Design review: an antibody Fv against a Clostridium DUF1738 domain-containing protein

The starting design was an antibody Fv set against a DUF1738 domain-containing protein from Clostridium sp. All structures and binding effects described here came from computational prediction, not from laboratory measurement.

Target sequence: MSNREIISTEAMLRGFEYTGDNLFTFQEWKNRGYSVKKGEKAFLQTSIWKRTTKKDKDGKEISKMFMTKASLFTIDQVQLLN

Starting design: VH: QVQLQESGPGLVKPSETLSLTCTVSGGSISRGKQLFGWIRQPPGKGLEWIGSIFTSGNTAYNPSLKSRVTISVDTSKNQFSLKMNSMTAADTAVYYCAREEWVRSSGRRLTLLPYIEYWGQGTLVTVSS VL: QSALTQPPSVSGAPGQRVAISCTGSSANIGGGEPVHWYQQLPRTAPKLLIYGNSNRASGVPDRFSGSQSGTSASLVITGLQPEDEADYFCQSVDSSLSAMVFGTGTKVTVL

Predicted structure:
Amino acid sequence: MSNREIISTEAMLRGFEYTGDNLFTFQEWKNRGYSVKKGEKAFLQTSIWKRTTKKDKDGKEISKMFMTKASLFTIDQVQLLN
Amino acid sequence: QVQLQESGPGLVKPSETLSLTCTVSGGSISRGKQLFGWIRQPPGKGLEWIGSIFTSGNTAYNPSLKSRVTISVDTSKNQFSLKMNSMTAADTAVYYCAREEWVRSSGRRLTLLPYIEYWGQGTLVTVSS
Amino acid sequence: QSALTQPPSVSGAPGQRVAISCTGSSANIGGGEPVHWYQQLPRTAPKLLIYGNSNRASGVPDRFSGSQSGTSASLVITGLQPEDEADYFCQSVDSSLSAMVFGTGTKVTVL
């Protein structure tokens, strides 16, 4: 199950329609020029896939996926970064 | 006043596809953003969520059923529907369509408390060979 | 192994108080997911009683009340009436199952 499917399902269970561009982590919002408004709590906390890069015993890079918890904020919880 | 009515076959053979339609009356499903769902109840047993759909067409499904379920909406007919493939005897149940209510939050945060405000009457679907 | 567990049955005489527990976990009620309650009269569809832990739905008498604490929720019926004889289900969202989940159900019998 992709991150998009995970986030969309968890958002819908809480009545929020995920569009792909209206629900992000704190850092993802910041990368897009937004900050989370003071006092806001994450709308959704869920586990999503994250990529990490490791080396095997031969020193060759391999990419592995693992589940990690993420805190997601809606577009209504953010404001433009100064 | 919003009312929901299920329609479709009451008997389905094993391995076949169930197809149910929910007709909404007393209000247009295209007015505003609305969320509809399907829930089932085996005779004498508890309730199981099958899936939900926004009127935009966005869906979420119970992961235990997702591989065999499709929910769709037709706003021009004021209907939404359920298809469930590969039916077995374990799928014998009363099937309910439902409208879920939106939380009316304000300010900087949209907070939703998704609950089922309106239930259809239910339709018994028996899977029998 | 249901995500939300309820006692199979409770009973009381008319005018008495009964309480129905809904026991969850940190993946649902304990994680801050709200609890809703439904009444299902014999041979009918469920009907909303309580939403958002403690809010009564329109037309629901004051003798029905809901609360939540820790990983559990409770529905209380005071002044029990014969028409309250029904099945009662709690409902929430479980983040580990990624699903809307219903409690196992409780039959209330009026003696």

Binder residues are marked HC (heavy chain) or LC (light chain), and unmarked residues belong to the target. Numbering runs sequentially along each chain rather than by an antibody scheme.

The Fv sat on a helix near the target's N-terminus and the loop after it. On the helix, HC Leu35, HC Phe54 and HC Ala60 met Met12, while HC Trp49 and LC Val93 met Leu13. HC Pro114 lay against Arg14, LC Ser98 hydrogen-bonded to Glu10, and salt bridges joined HC Lys66 to Glu5 and LC Glu33 to Arg14. On the loop, HC Leu112 covered Gly15 and Phe16, and HC Lys33, HC Ser56 and HC Asn58 converged on Glu17. Each variant was made from the best design so far, called the parent.

1. HC Phe54Tyr added a hydroxyl to the CDR-H2 ring that rested on Met12, Phe16 and Glu17. Introducing it brought a decline in predicted binding, and the parent was retained. The variant could not be placed confidently on the target, so its contacts were unknown. One possibility is that the site accommodated a polar tip poorly.

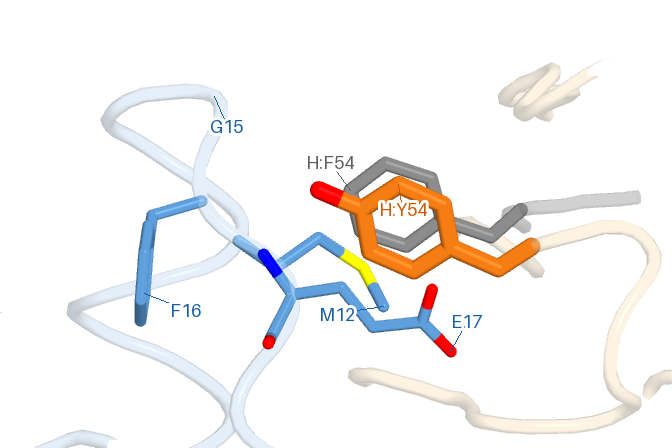
HC Phe54Tyr with target Met12, Gly15, Phe16 and Glu17, showing the old side chain in gray, the new in orange and the target in blue. These views use one predicted model apiece and draw its polar contacts as dashes; the text follows the consensus of the predictions, so the two can differ.

2. HC Lys33Ile/Leu112Tyr replaced the CDR-H1 lysine paired with Glu17 and the CDR-H3 leucine covering Gly15 and Phe16. Predicted affinity stayed about where it was, and neither substitution was kept. HC Ile33 only grazed Glu17, HC Tyr112 only grazed Arg14 and Phe43, and HC Asn58 stopped packing against Glu17. These losses did not explain the level result, and the two effects could not be separated.

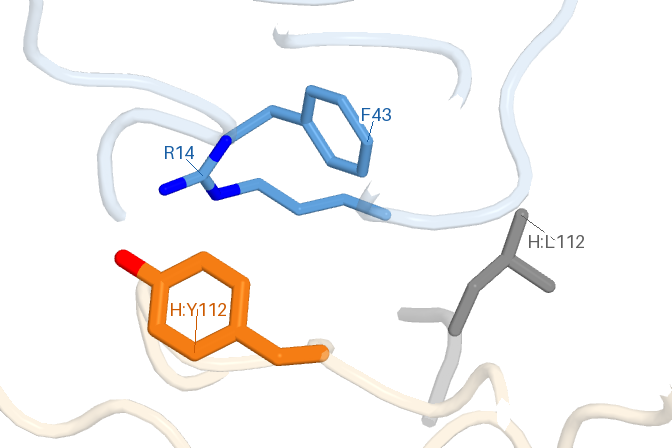
HC Leu112Tyr with target Arg14 and Phe43, the old binder overlaid on the new pose.

3. HC Trp102Asn exchanged a large CDR-H3 ring, which had scarcely reached Gly15, for a small amide. This variant was predicted to outbind the parent and took its place. HC Asn102 lay against Gly15 and hydrogen-bonded to its backbone. Glycine leaves the main chain accessible, which probably suited a short polar side chain better than a bulky indole.

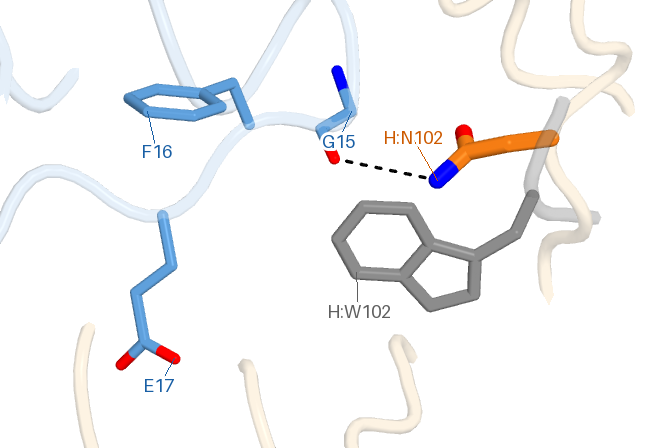
HC Trp102Asn with target Gly15, Phe16 and Glu17.

4. HC Ser56Gly removed a CDR-H2 hydroxyl that hydrogen-bonded to Glu17. The substitution loosened modelled binding and was dropped. HC Gly56 hardly met Glu17, although HC Phe54 gained contact with Gly15 and HC Asn58 bonded to the Tyr18 backbone. Those gains apparently did not repay the lost bond to the carboxylate, or the extra flexibility of glycine.

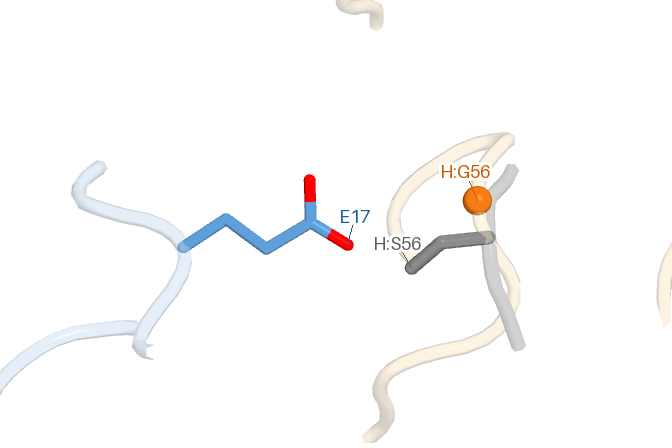
HC Ser56Gly with target Glu17.

5. HC Leu112Met put a more flexible hydrophobic chain in place of the leucine on Gly15 and Phe16. It produced no real shift in predicted binding, so the parent stood. HC Met112 held on to Gly15 but not Phe16, suggesting that the leucine's contact with that ring had contributed little.

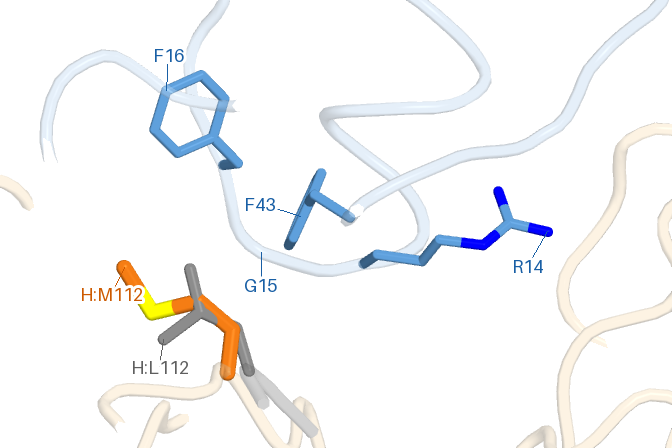
HC Leu112Met with target Arg14, Gly15, Phe16 and Phe43.

6. HC Leu112Tyr, this time alone, again replaced the leucine over Gly15 and Phe16. Predicted affinity improved, and the variant became the parent. HC Tyr112 packed against Phe16 and the strand residue Phe43 and hydrogen-bonded to Asp76, while HC Arg109 gained a salt bridge to Glu40. A ring with a polar tip seemed well matched to an aromatic patch bordered by an acid. Variant 2 had carried HC Ile33 and lacked HC Asn102, so the benefit may have depended on context.

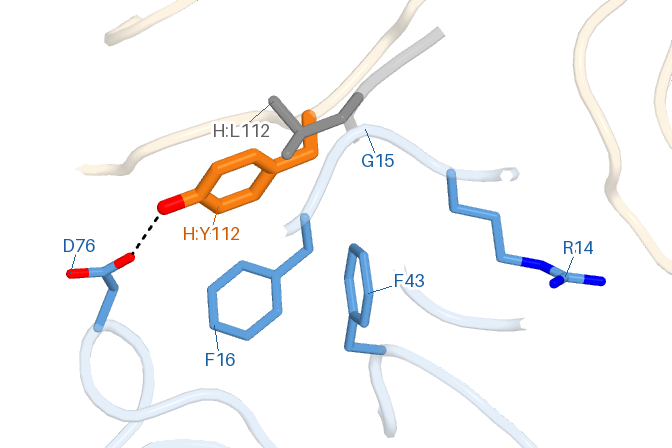
HC Leu112Tyr with target Arg14, Gly15, Phe16, Phe43 and Asp76.

7. HC Asn58Ser shortened another CDR-H2 residue hydrogen-bonded to Glu17. The variant roughly matched the parent in computed binding and was not adopted. HC Ser58 made only glancing contact with Met12 and Glu17, so the asparagine's bond appeared dispensable, perhaps because HC Ser56 still served the carboxylate.

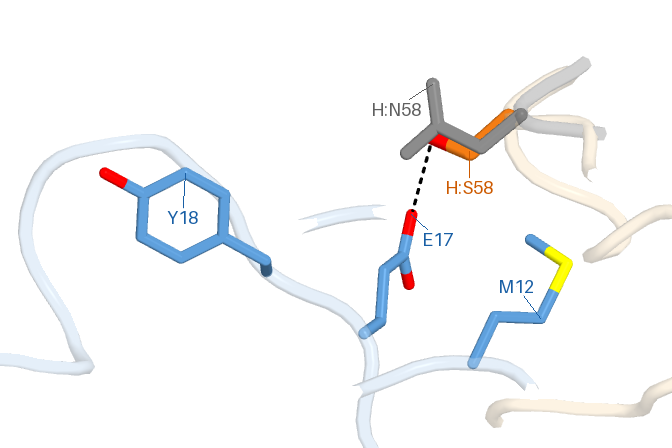
HC Asn58Ser with target Met12, Glu17 and Tyr18.

8. LC Met100Gln made a CDR-L3 residue at the fringe of Leu13 more polar. The substitution preserved modelled binding, and the parent was unchanged. LC Gln100 was just as marginal to Leu13, and HC Ala60 lost its contact with Thr9. The position was probably too peripheral for this change in polarity to matter.

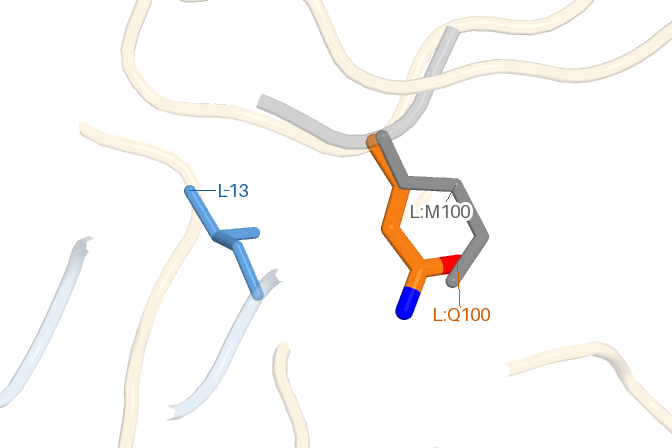
LC Met100Gln with target Leu13.

9. HC Ser52Tyr placed a large ring where a CDR-H2 serine had just brushed Met12. Predicted binding declined, and the serine was kept. Despite its size, HC Tyr52 only skimmed Met12 and Leu13. It may have crowded neighbouring binder residues, though the target contacts showed no clear cause.

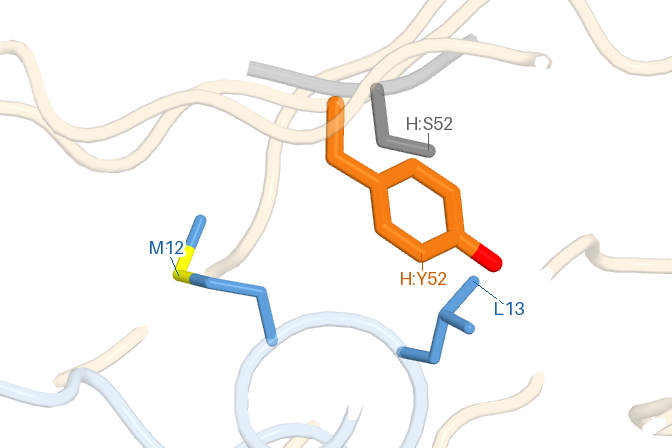
HC Ser52Tyr with target Met12 and Leu13.

10. HC Asn58Met swapped the amide bonded to Glu17 for a longer, nonpolar chain. This weakened predicted affinity and was not carried forward. HC Met58 lay against Glu17 without a hydrogen bond, and the bridge from HC Arg109 to Glu40 disappeared. Since serine had given up the same bond harmlessly, the likelier cost was hydrophobic bulk beside a charged group.

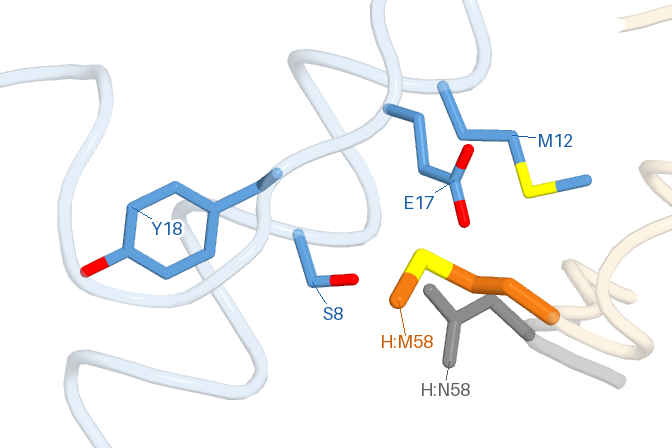
HC Asn58Met with target Ser8, Met12, Glu17 and Tyr18.

11. HC Arg108Gly/Tyr112Trp changed a CDR-H3 arginine with no stable target contact, along with the tyrosine engaging Phe16, Phe43 and Asp76. The variant underperformed the parent in predicted binding and was set aside. HC Gly108 likewise had no lasting contact, and HC Trp112 kept both phenylalanines but lost the bond to Asp76. Either that loss or a more flexible loop could have been responsible.

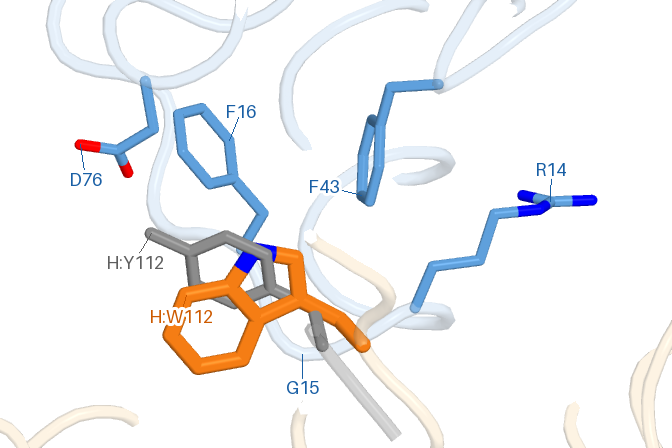
HC Tyr112Trp with target Arg14, Gly15, Phe16, Phe43 and Asp76.

12. HC Glu100Leu/Pro114Ala altered both ends of CDR-H3, where the glutamate had no steady target contact and the proline lay on Arg14 and Gly15. Together the substitutions tightened modelled binding, and both entered the parent. HC Leu100 still made no steady contact, and HC Ala114 kept Arg14. HC Leu113 gained a main-chain hydrogen bond to the Arg14 backbone, and HC Tyr112 added packing against Gly15 and Asp76. The loop seemed to have settled more closely, but whether removing the charge or the rigid proline allowed this was unresolved.

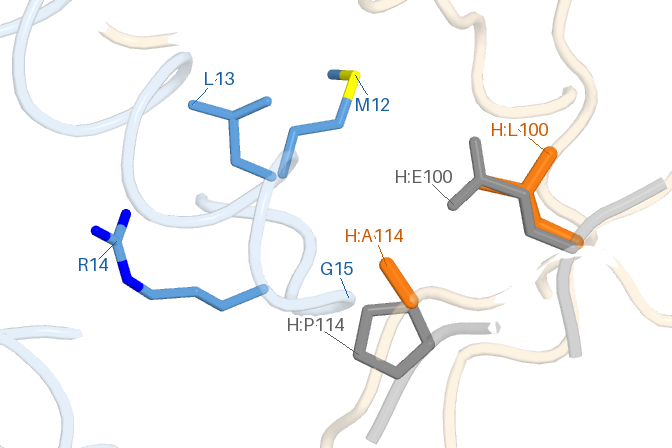
HC Glu100Leu/Pro114Ala with target Met12, Leu13, Arg14 and Gly15.

13. HC Lys33Ile, now alone, replaced a lysine that by this stage barely reached Glu17. It brought no appreciable shift in predicted binding and was not kept. HC Ile33 packed against Glu17, and HC Asn58 traded its bond to Glu17 for one to the Tyr18 backbone. With the salt bridge already gone, there was probably little to lose.

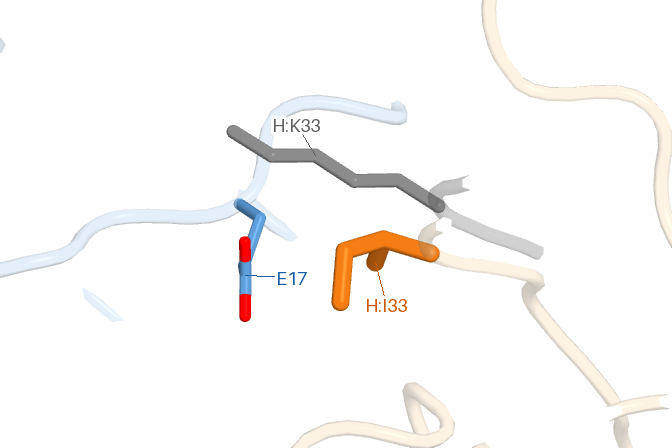
HC Lys33Ile with target Glu17.

14. HC Tyr112Leu/LC Glu33Tyr removed the tyrosine spanning Gly15, Phe16, Phe43 and Asp76, and the CDR-L1 glutamate paired with Arg14. Predicted affinity fell sharply, and the parent was retained. No reliable pose emerged. Variant 6 suggested that reverting to leucine accounted for some of the fall, and losing the salt bridge may have added to it, but LC Glu33Tyr was never tried alone.

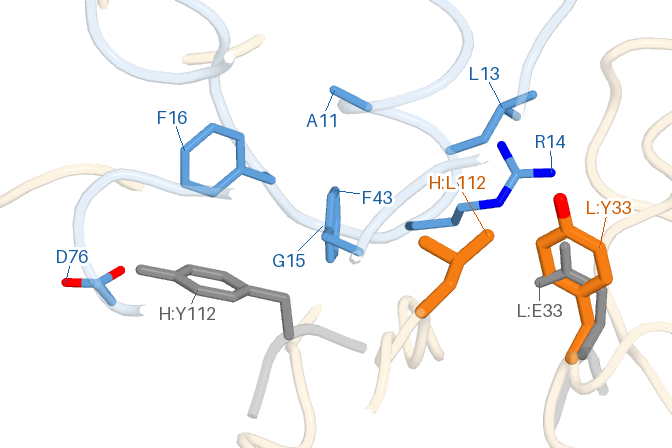
HC Tyr112Leu/LC Glu33Tyr with target Ala11, Leu13, Arg14, Gly15, Phe16, Phe43 and Asp76, the variant overlaid on the parent's pose.

15. HC Ala60Leu enlarged the CDR-H2 residue seated against Thr9 and Met12. The variant was predicted to bind less well than the parent and was dropped. HC Leu60 reached Leu13 as well, but HC Leu35 lost Met12, HC Tyr112 stopped packing against Asp76, and HC Leu113 lost its backbone bond to Arg14. The added bulk probably nudged the helix out of its seat.

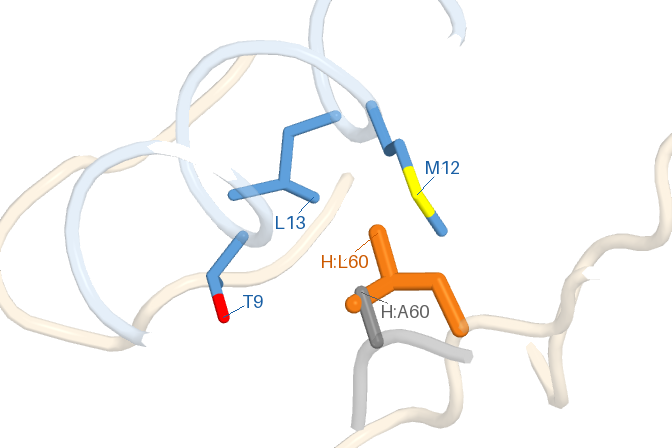
HC Ala60Leu with target Thr9, Met12 and Leu13.

16. HC Phe54Lys put a flexible, charged chain in place of the ring on Met12, Phe16 and Glu17. Modelled binding loosened greatly, and the phenylalanine stayed. HC Lys54 kept only Met12 and formed no salt bridge to Glu17, while HC Ser56 and HC Asn58 both lost their bonds to that residue. Taken with variant 1, this suggested that a wholly nonpolar ring helped hold CDR-H2 against the target loop.

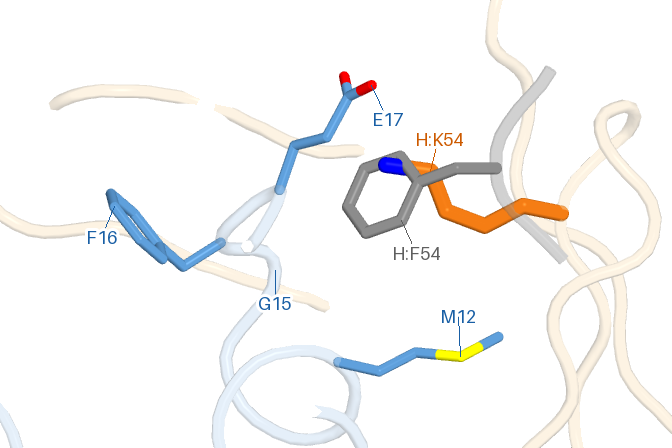
HC Phe54Lys with target Met12, Gly15, Phe16 and Glu17.

17. HC Thr59Ser took a methyl group from a CDR-H2 residue in faint contact with Met12. Predicted binding was essentially unchanged, and the parent stood. HC Ser59 touched Met12 just as lightly, so the methyl had apparently added little.

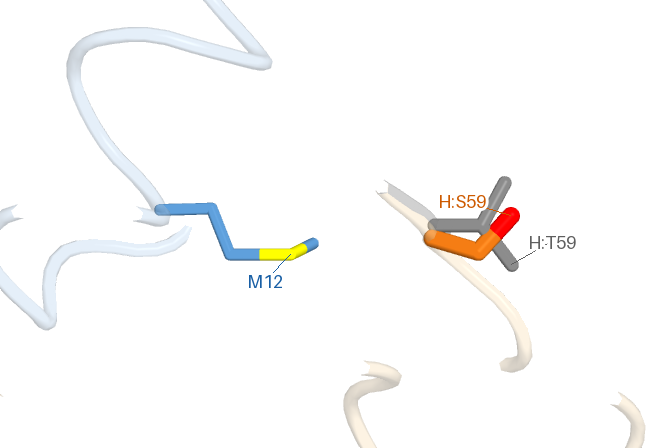
HC Thr59Ser with target Met12.

The best design overall was variant 12, which differed from the start by HC Glu100Leu/Trp102Asn/Leu112Tyr/Pro114Ala, all in CDR-H3. It was predicted to bind far better than the starting design, with a confidently modelled interface.

Final design: VH: QVQLQESGPGLVKPSETLSLTCTVSGGSISRGKQLFGWIRQPPGKGLEWIGSIFTSGNTAYNPSLKSRVTISVDTSKNQFSLKMNSMTAADTAVYYCARLENVRSSGRRLTYLAYIEYWGQGTLVTVSS VL: QSALTQPPSVSGAPGQRVAISCTGSSANIGGGEPVHWYQQLPRTAPKLLIYGNSNRASGVPDRFSGSQSGTSASLVITGLQPEDEADYFCQSVDSSLSAMVFGTGTKVTVL

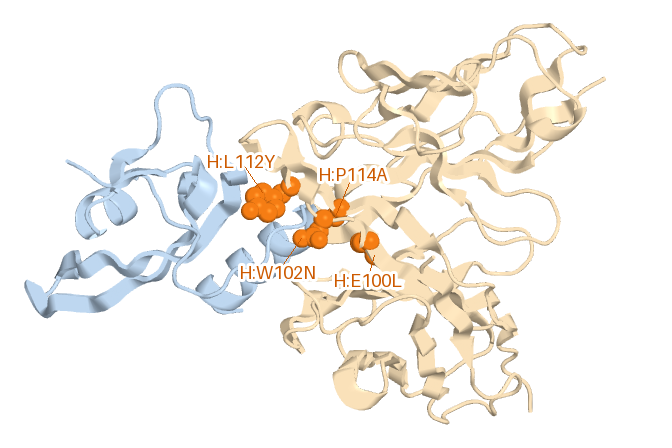
The whole final complex, with the target in pale blue, the binder in pale orange and side chains that differ from the start as orange spheres.

The predictions favored a binder that cradled Met12 and Leu13 with hydrophobic side chains and read the following loop with compact polar ones. The core called for phenylalanine at HC 54 and small residues at HC 52 and HC 60. HC Leu35, HC Trp49 and LC Val93 completed it, though they were never varied. Glu17 was best served by serine at HC 56, with asparagine or serine at HC 58.

In CDR-H3, the predictions favored asparagine at HC 102 for the Gly15 backbone and tyrosine at HC 112 to span Phe16, Phe43 and Asp76. HC Leu100 and HC Ala114 were favored as a pair, accompanied by a backbone bond to Arg14. The salt bridges from LC Glu33 to Arg14 and HC Arg109 to Glu40 looked worth keeping, although neither was tested in isolation. HC 33, HC 59 and LC 100 tolerated the substitutions tried. The changes to avoid were polarity or charge at HC 54, glycine at HC 56, a long nonpolar chain at HC 58, and extra bulk against the helix at HC 52 or HC 60.